The binder covers a surface of NrdH-redoxin where a helical stretch, bearing exposed hydrophobic side chains among acidic ones, meets several loops. A 67-residue minibinder, it lays its first and third helices against this patch and runs a loop of its own alongside the target's loops.

Target sequence: MATKIIVYTKNNCPNCMRAKMLLDSCPVEVEIVEKNIEESIEAYDECVNKYESNTAPTFRINGRTIMGFNEGEIMNVLGL

Starting binder sequence: QSIREFMERVEEMSIEELEELLEELERQKEEAEKNGGPSDTIGPLGDVLAMMRYVEDVLEEKKREQQ

The predicted pose of the binder on its target:
Amino acid sequence: MATKIIVYTKNNCPNCMRAKMLLDSCPVEVEIVEKNIEESIEAYDECVNKYESNTAPTFRINGRTIMGFNEGEIMNVLGL
Amino acid sequence: QSIREFMERVEEMSIEELEELLEELERQKEEAEKNGGPSDTIGPLGDVLAMMRYVEDVLEEKKREQQ
């Protein structure tokens, strides 16, 4: 079963691009759901208010929230 | 107040009220852009753009319902 990863992004975001590159190279099976907070008020509300993040990218993986592009933390949650 | 309250208010607005709200949000967008650049921070521009998108969607739907 693929690990579902929700990635909250915005436009003009250098680390959002880095996050996409990392996840494209991921050695485990992942299902990426990208939500652009500038294109969806629901995505904005989820990221900013529900998960209390003001940073893009923000990840939801296995019930955990990772704020910002923290490669080490992302890899740890994925068991890498 | 809250995003849900904003959404509820927008859903109740007339087409004319929504068009006026969009004009105001466009001014806020322009103001926020003066201080913008590449950024990982979700700041005032992100807020305004998310709101504008929602208002545009509601406005489009209301215009469709008039047809």

All structures here are computed, and the effect of each change is judged from a predicted interface rather than measured. Each variant is compared with the parent, the best design up to that point. Target residues are always marked as such; all others belong to the binder.

## Variant 1

What happens on changing aspartate 40 to lysine in the loop and glycine 46 to tryptophan in helix 3?

Result: The pair is strongly disfavored by the calculation. In the parent, Asp40 hydrogen-bonds to target Asn15 and Ala56, while Gly46 grazes target Ile37, Glu38 and Tyr44. The variant cannot be placed reliably on the target. Lost hydrogen bonding or crowding by tryptophan could be responsible.

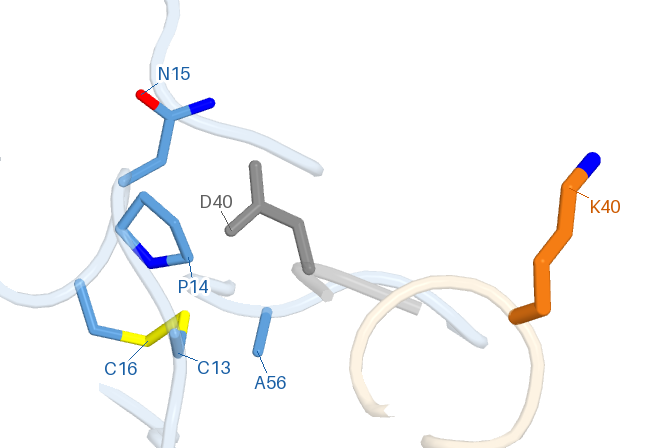
Aspartate 40 to lysine, overlaid on the parent's pose near target Asn15 and Ala56, with the old side chain gray, the new one orange and target residues blue. Throughout, dashed lines are the polar contacts of just the one model drawn; only those that persist from model to model count as bonds in the text.

## Variant 2

How does the design respond to methionine 7 to tyrosine in helix 1, with isoleucine 42 to glutamine in the loop?

Result: It underperforms badly in silico. The parent's Met7 rests on target Ile41, and Ile42 nestles among target Ile37, Val48, Asn54, Thr55 and Ala56. No dependable arrangement emerges for the variant. A polar amide may suit that partly hydrophobic pocket poorly, though tyrosine could also contribute.

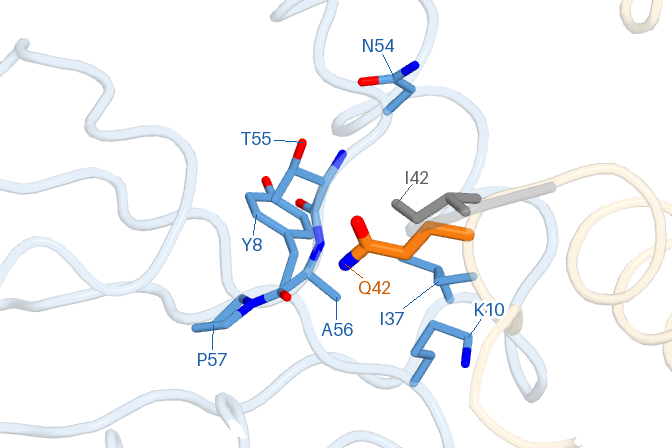
Isoleucine 42 to glutamine, overlaid on the parent's pose near target Ile37, Asn54, Thr55 and Ala56.

## Variant 3

What follows from isoleucine 3 to threonine in helix 1 and aspartate 47 to leucine in helix 3?

Result: Together they are predicted to boost binding greatly, and both are carried forward. Position 3 still meets target Ile41 and Asp45, and position 47 still meets target Tyr44, although the loop loses contacts with target Asn12 and Pro14. Leucine plausibly suits the aromatic ring better than a charged carboxylate does, but neither change is tested alone.

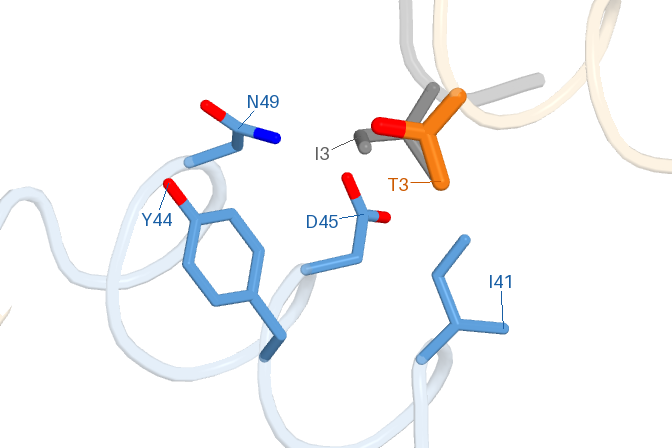
Isoleucine 3 to threonine, beside target Ile41, Tyr44 and Asp45.

## Variant 4

How do methionine 7 to phenylalanine and isoleucine 42 to tryptophan fare?

Result: The calculation heavily disfavors them. In the parent, Met7 touches target Ile41, and the pocket around Ile42 now includes target Tyr44. The variant's placement is uncertain. Both replacements are hydrophobic, which suggests a problem of size or shape.

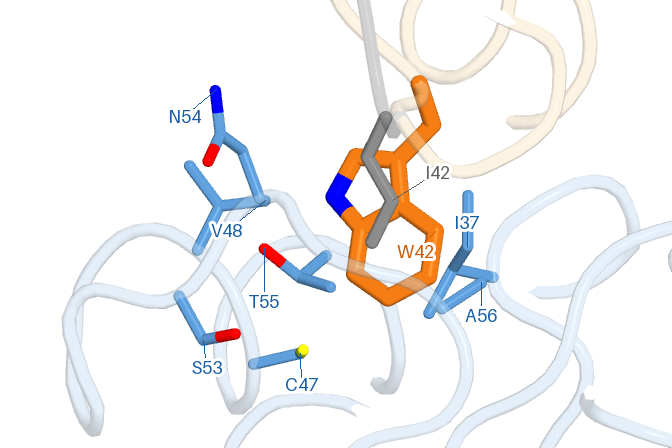
Isoleucine 42 to tryptophan, with target Ile37, Val48, Asn54 and Ala56.

## Variant 5

What is the effect of threonine 41 to serine in the loop and arginine 53 to asparagine in helix 3?

Result: Predicted binding is essentially unchanged, and the parent stays. Ser41, like threonine, only brushes target Lys10 and Asn54. Asn53 keeps arginine's contact with target Glu39, while Ile42 loses touch with target Ala56. A positive charge at position 53 appears dispensable.

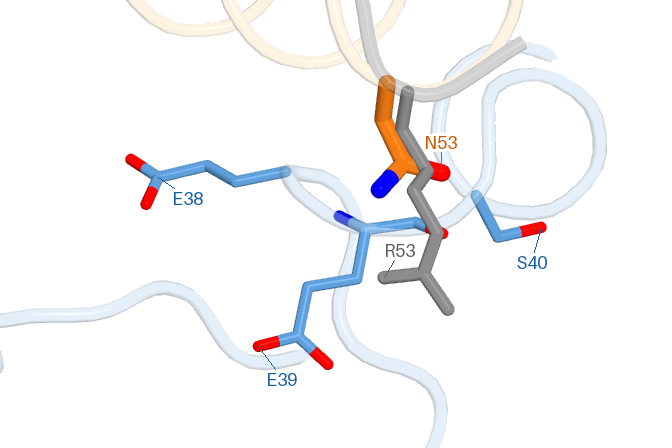
Arginine 53 to asparagine, near target Glu38, Glu39 and Ser40.

## Variant 6

What about isoleucine 42 to arginine, together with tyrosine 54 to phenylalanine in helix 3?

Result: This combination is predicted to diminish binding sharply. Phe54 retains tyrosine's contact with target Ile41, but Arg42 keeps only target Asn54 from isoleucine's pocket. The binder shifts, and its loop trades hydrogen bonds, losing the one between Asp40 and target Ala56. A long, charged side chain probably cannot settle where isoleucine sits.

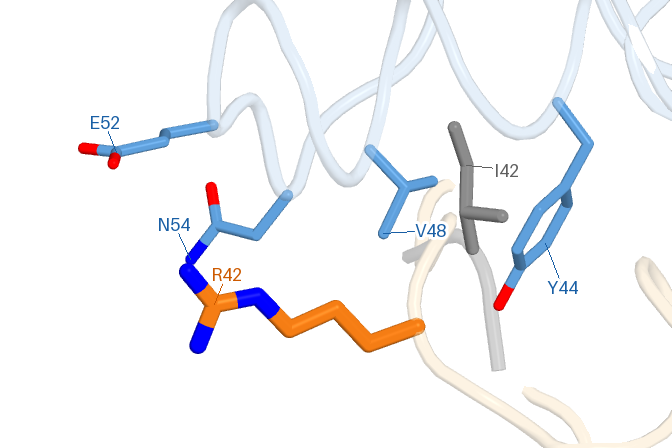
Isoleucine 42 to arginine, with the parent overlaid on the new pose near target Tyr44, Val48, Glu52 and Asn54.

## Variant 7

What does isoleucine 42 to glutamine do alone?

Result: The variant underperforms the parent by a wide margin in silico. With isoleucine's fit against target Ile37, Tyr44 and Val48 no longer available, the model finds no convincing placement. This change is damaging by itself, supporting the inference that the pocket needs a nonpolar occupant.

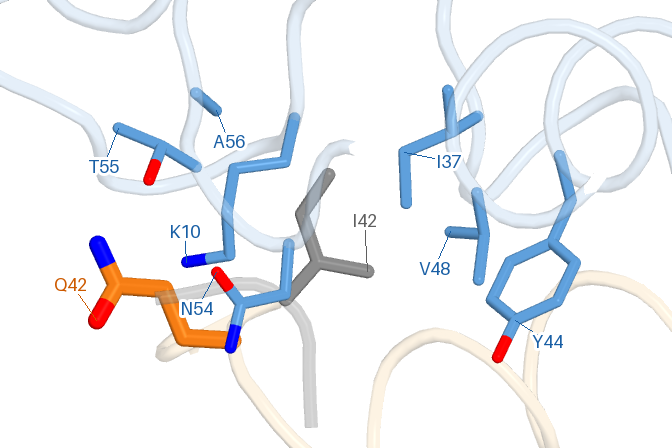
Isoleucine 42 to glutamine, overlaid on the parent's pose among target Ile37, Tyr44, Val48 and Asn54.

## Variant 8

How does glycine 46 to serine compare with the parent?

Result: Serine is favored by the calculation and joins the parent. Where glycine hardly reaches the target, Ser46 lies against target Glu38 and hydrogen-bonds to it. A small hydroxyl side chain seems to fill the gap while offering the acidic residue a partner.

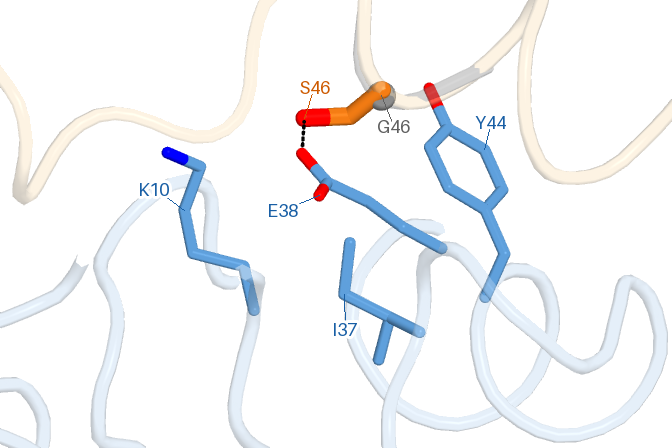
Glycine 46 to serine, beside target Ile37, Glu38 and Tyr44.

## Variant 9

What comes of phenylalanine 6 to tyrosine in helix 1 and alanine 50 to arginine in helix 3?

Result: Binding is predicted to diminish greatly. Tyr6 loses phenylalanine's steady contact with target Ile41, while Arg50 occupies alanine's place against target Ile41 and Tyr44. The loop regains contacts with target Asn12 and Pro14, but Ile42 leaves target Ala56. Added polarity and bulk at the hydrophobic patch may explain the drop.

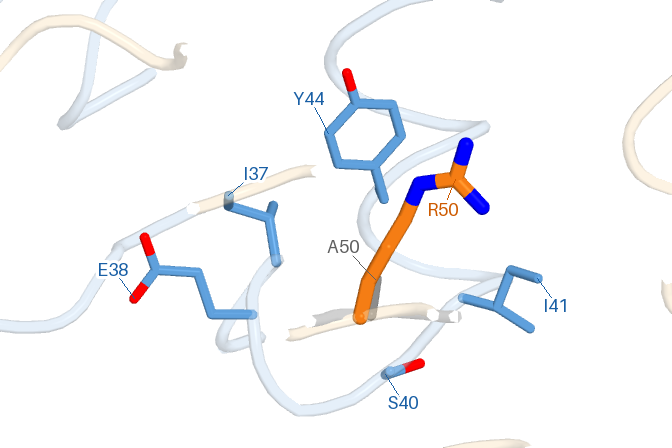
Alanine 50 to arginine, near target Glu38, Ile41 and Tyr44.

## Variant 10

What happens with glutamate 11 to lysine in helix 1?

Result: The calculation has no clear preference, so the parent stands. Neither side chain makes lasting contact with the target, which probably explains why the charge reversal is tolerated. Elsewhere, Arg4 gains a salt bridge to target Asp45 and Thr3 slips off target Ile41.

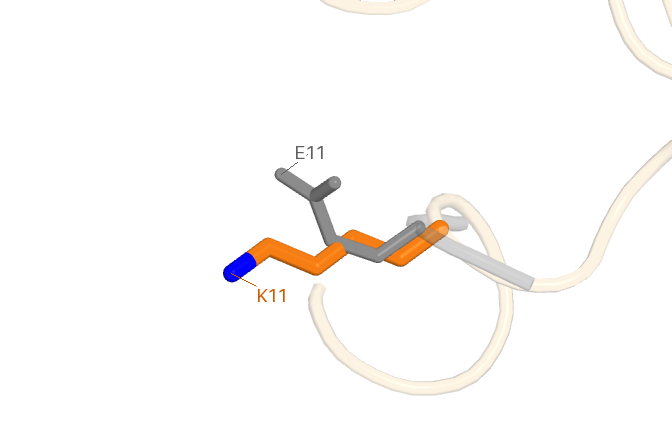
Glutamate 11 to lysine, with no target residue close enough to draw.

## Variant 11

How do serine 46 to asparagine and leucine 47 to aspartate perform?

Result: They underperform in silico. Asn46 preserves the hydrogen bond to target Glu38 and also reaches target Lys10. Asp47 replaces leucine against target Tyr44, and Ile42 loses contact with that ring. Poorer hydrophobic cover of the ring would agree with variant 3, though asparagine may share the blame.

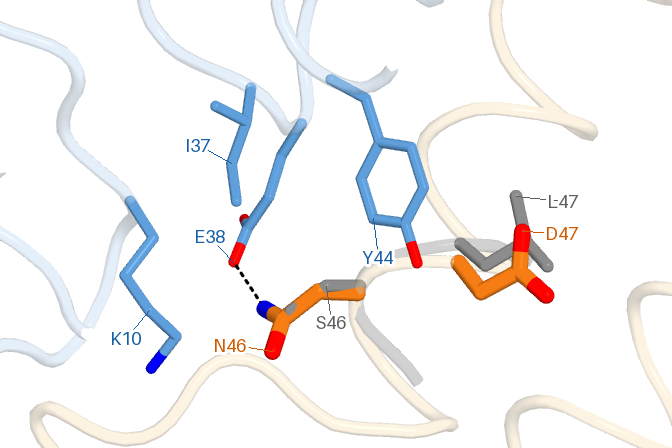
Serine 46 to asparagine and leucine 47 to aspartate, with target Lys10, Glu38 and Tyr44.

## Variant 12

What results from alanine 50 to tyrosine and arginine 53 to tyrosine?

Result: The variant is strongly disfavored by the calculation. Tyr50 adds target Glu38 to alanine's contacts, and Tyr53 stays on target Glu39, but Tyr54 loses target Ile41. Taken with variant 9, this suggests limited room at position 50, although neither variant isolates it.

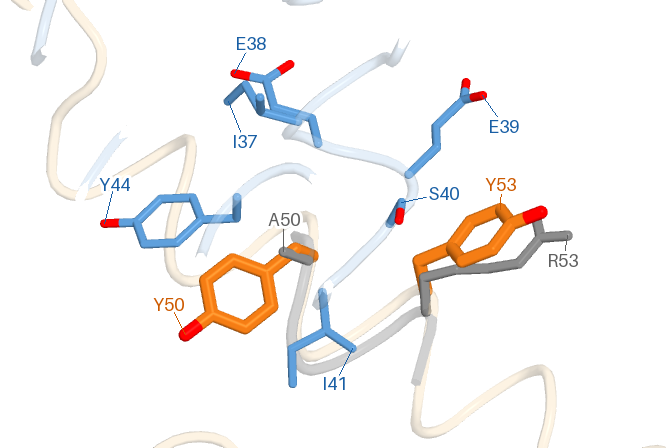
Alanine 50 to tyrosine and arginine 53 to tyrosine, near target Glu38, Glu39, Ile41 and Tyr44.

## Variant 13

What is the effect of threonine 3 to isoleucine, with glycine 36 to proline in the loop?

Result: This variant outperforms the parent in silico and replaces it. Ile3 gives up threonine's hydrogen bond to target Asp45 but lies across target Ile41, Tyr44 and Asp45. Position 36 has no stable target contact before or after. Broader hydrophobic contact, a loop stiffened by proline, or both could account for the gain.

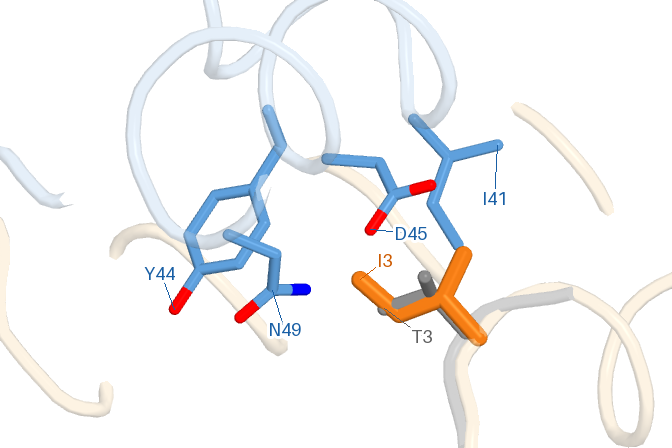
Threonine 3 to isoleucine, beside target Ile41, Tyr44 and Asp45.

## Variant 14

How does the design take isoleucine 3 to tryptophan and leucine 47 to histidine?

Result: The changes are predicted to diminish binding. Both positions keep their target partners, but Met7 loses target Glu42 and Ala50 loses target Ile41. Bulky tryptophan may nudge the helices away, or the more polar histidine may suit target Tyr44 less well.

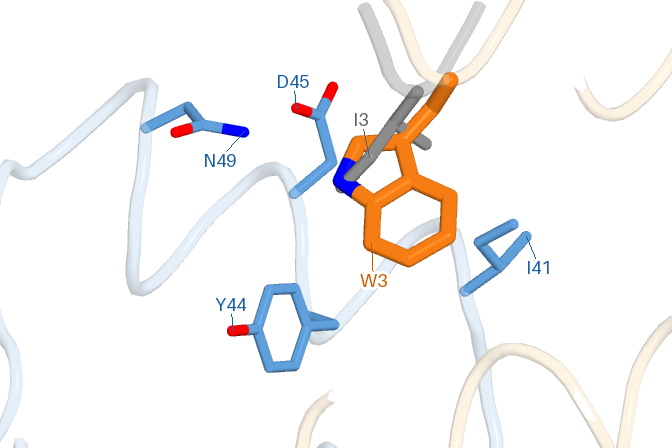
Isoleucine 3 to tryptophan, near target Ile41, Tyr44 and Asp45.

## Variant 15

What follows from phenylalanine 6 to tryptophan and aspartate 40 to histidine?

Result: The variant roughly ties in silico and is not kept. Trp6 only skims target Ile41, where phenylalanine rests firmly, and Ala50 exchanges target Tyr44 for target Glu38. His40 preserves aspartate's backbone hydrogen bond to target Ala56, an interaction that need not depend on a particular side chain.

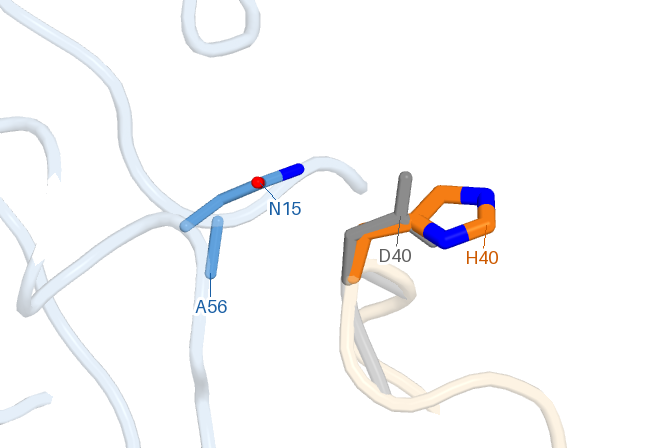
Aspartate 40 to histidine, with target Asn15 and Ala56.

## Variant 16

What does leucine 49 to lysine in helix 3 do?

Result: Predicted binding holds about level, and leucine stays. Lys49 keeps the contact with target Glu38 and adds a salt bridge, while Arg53 forms another with target Glu39. Such pairs may yield little because water already solvates surface charges well.

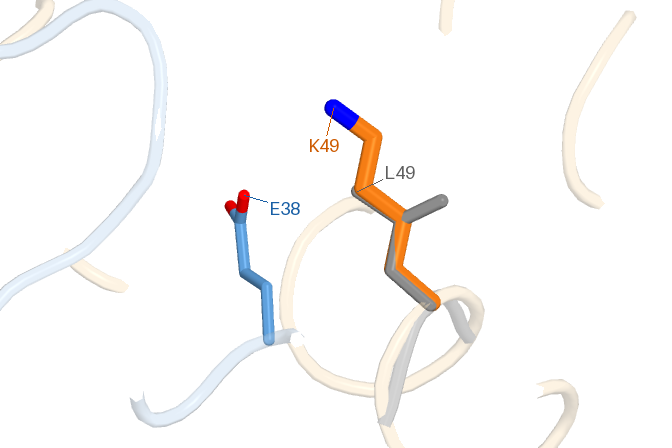
Leucine 49 to lysine, beside target Glu38.

## Variant 17

How do isoleucine 3 to valine and serine 46 to alanine fare?

Result: The calculation neither favors nor disfavors them, leaving the parent in place. The shorter Val3 no longer reaches target Tyr44. Ala46 loses the hydrogen bond but touches both target Glu38 and Tyr44, and Met51 gains target Ile41. New nonpolar contacts may offset the losses.

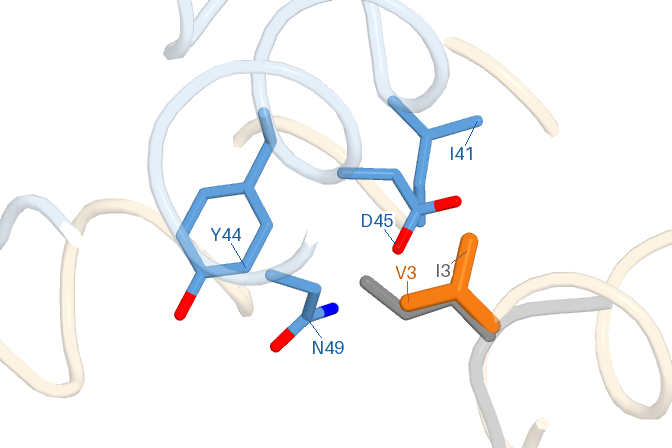
Isoleucine 3 to valine, near target Ile41, Tyr44 and Asp45.

## Variant 18

What happens when serine 46 to alanine accompanies arginine 53 to lysine?

Result: The variant performs much like the parent in silico and is not adopted. Ala46 again swaps a hydrogen bond for contact with target Tyr44, which Ile42 loses, and Lys53 stays against target Glu39. The benefit of Ser46 may therefore owe as much to filling space as to its hydroxyl.

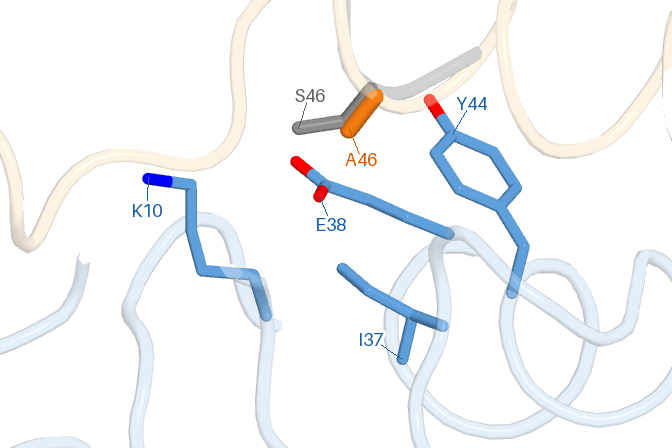
Serine 46 to alanine, with target Ile37, Glu38 and Tyr44.

## What the target wants

The best design overall is variant 13, which far outperforms the start in silico. It carries glycine 36 to proline, glycine 46 to serine and aspartate 47 to leucine.

Final binder sequence: QSIREFMERVEEMSIEELEELLEELERQKEEAEKNPGPSDTIGPLSLVLAMMRYVEDVLEEKKREQQ

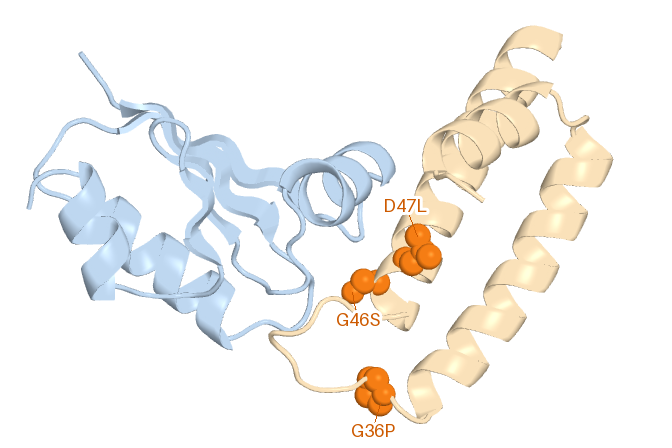
The final complex, with the target pale blue, the binder pale orange and side chains that differ from the start as orange spheres.

The predictions favor isoleucine at binder position 42, seated among target Ile37, Tyr44 and Val48, in a loop whose backbone hydrogen-bonds to target Lys10, Asn54 and Ala56. They also favor hydrophobic cover over target Ile41 and Tyr44, supplied by aliphatic residues at positions 3 and 47, a small alanine at 50, and Phe6, Met7 and Tyr54. Position 46 does best with a small side chain such as serine or alanine.

Positions 11, 49 and 53 tolerate some variation, and extra salt bridges bring no clear predicted gain. The clearest thing to avoid is a polar or oversized replacement for Ile42. On the evidence of paired changes, the calculations also discourage bulk at positions 46 and 50 and polar side chains at 47.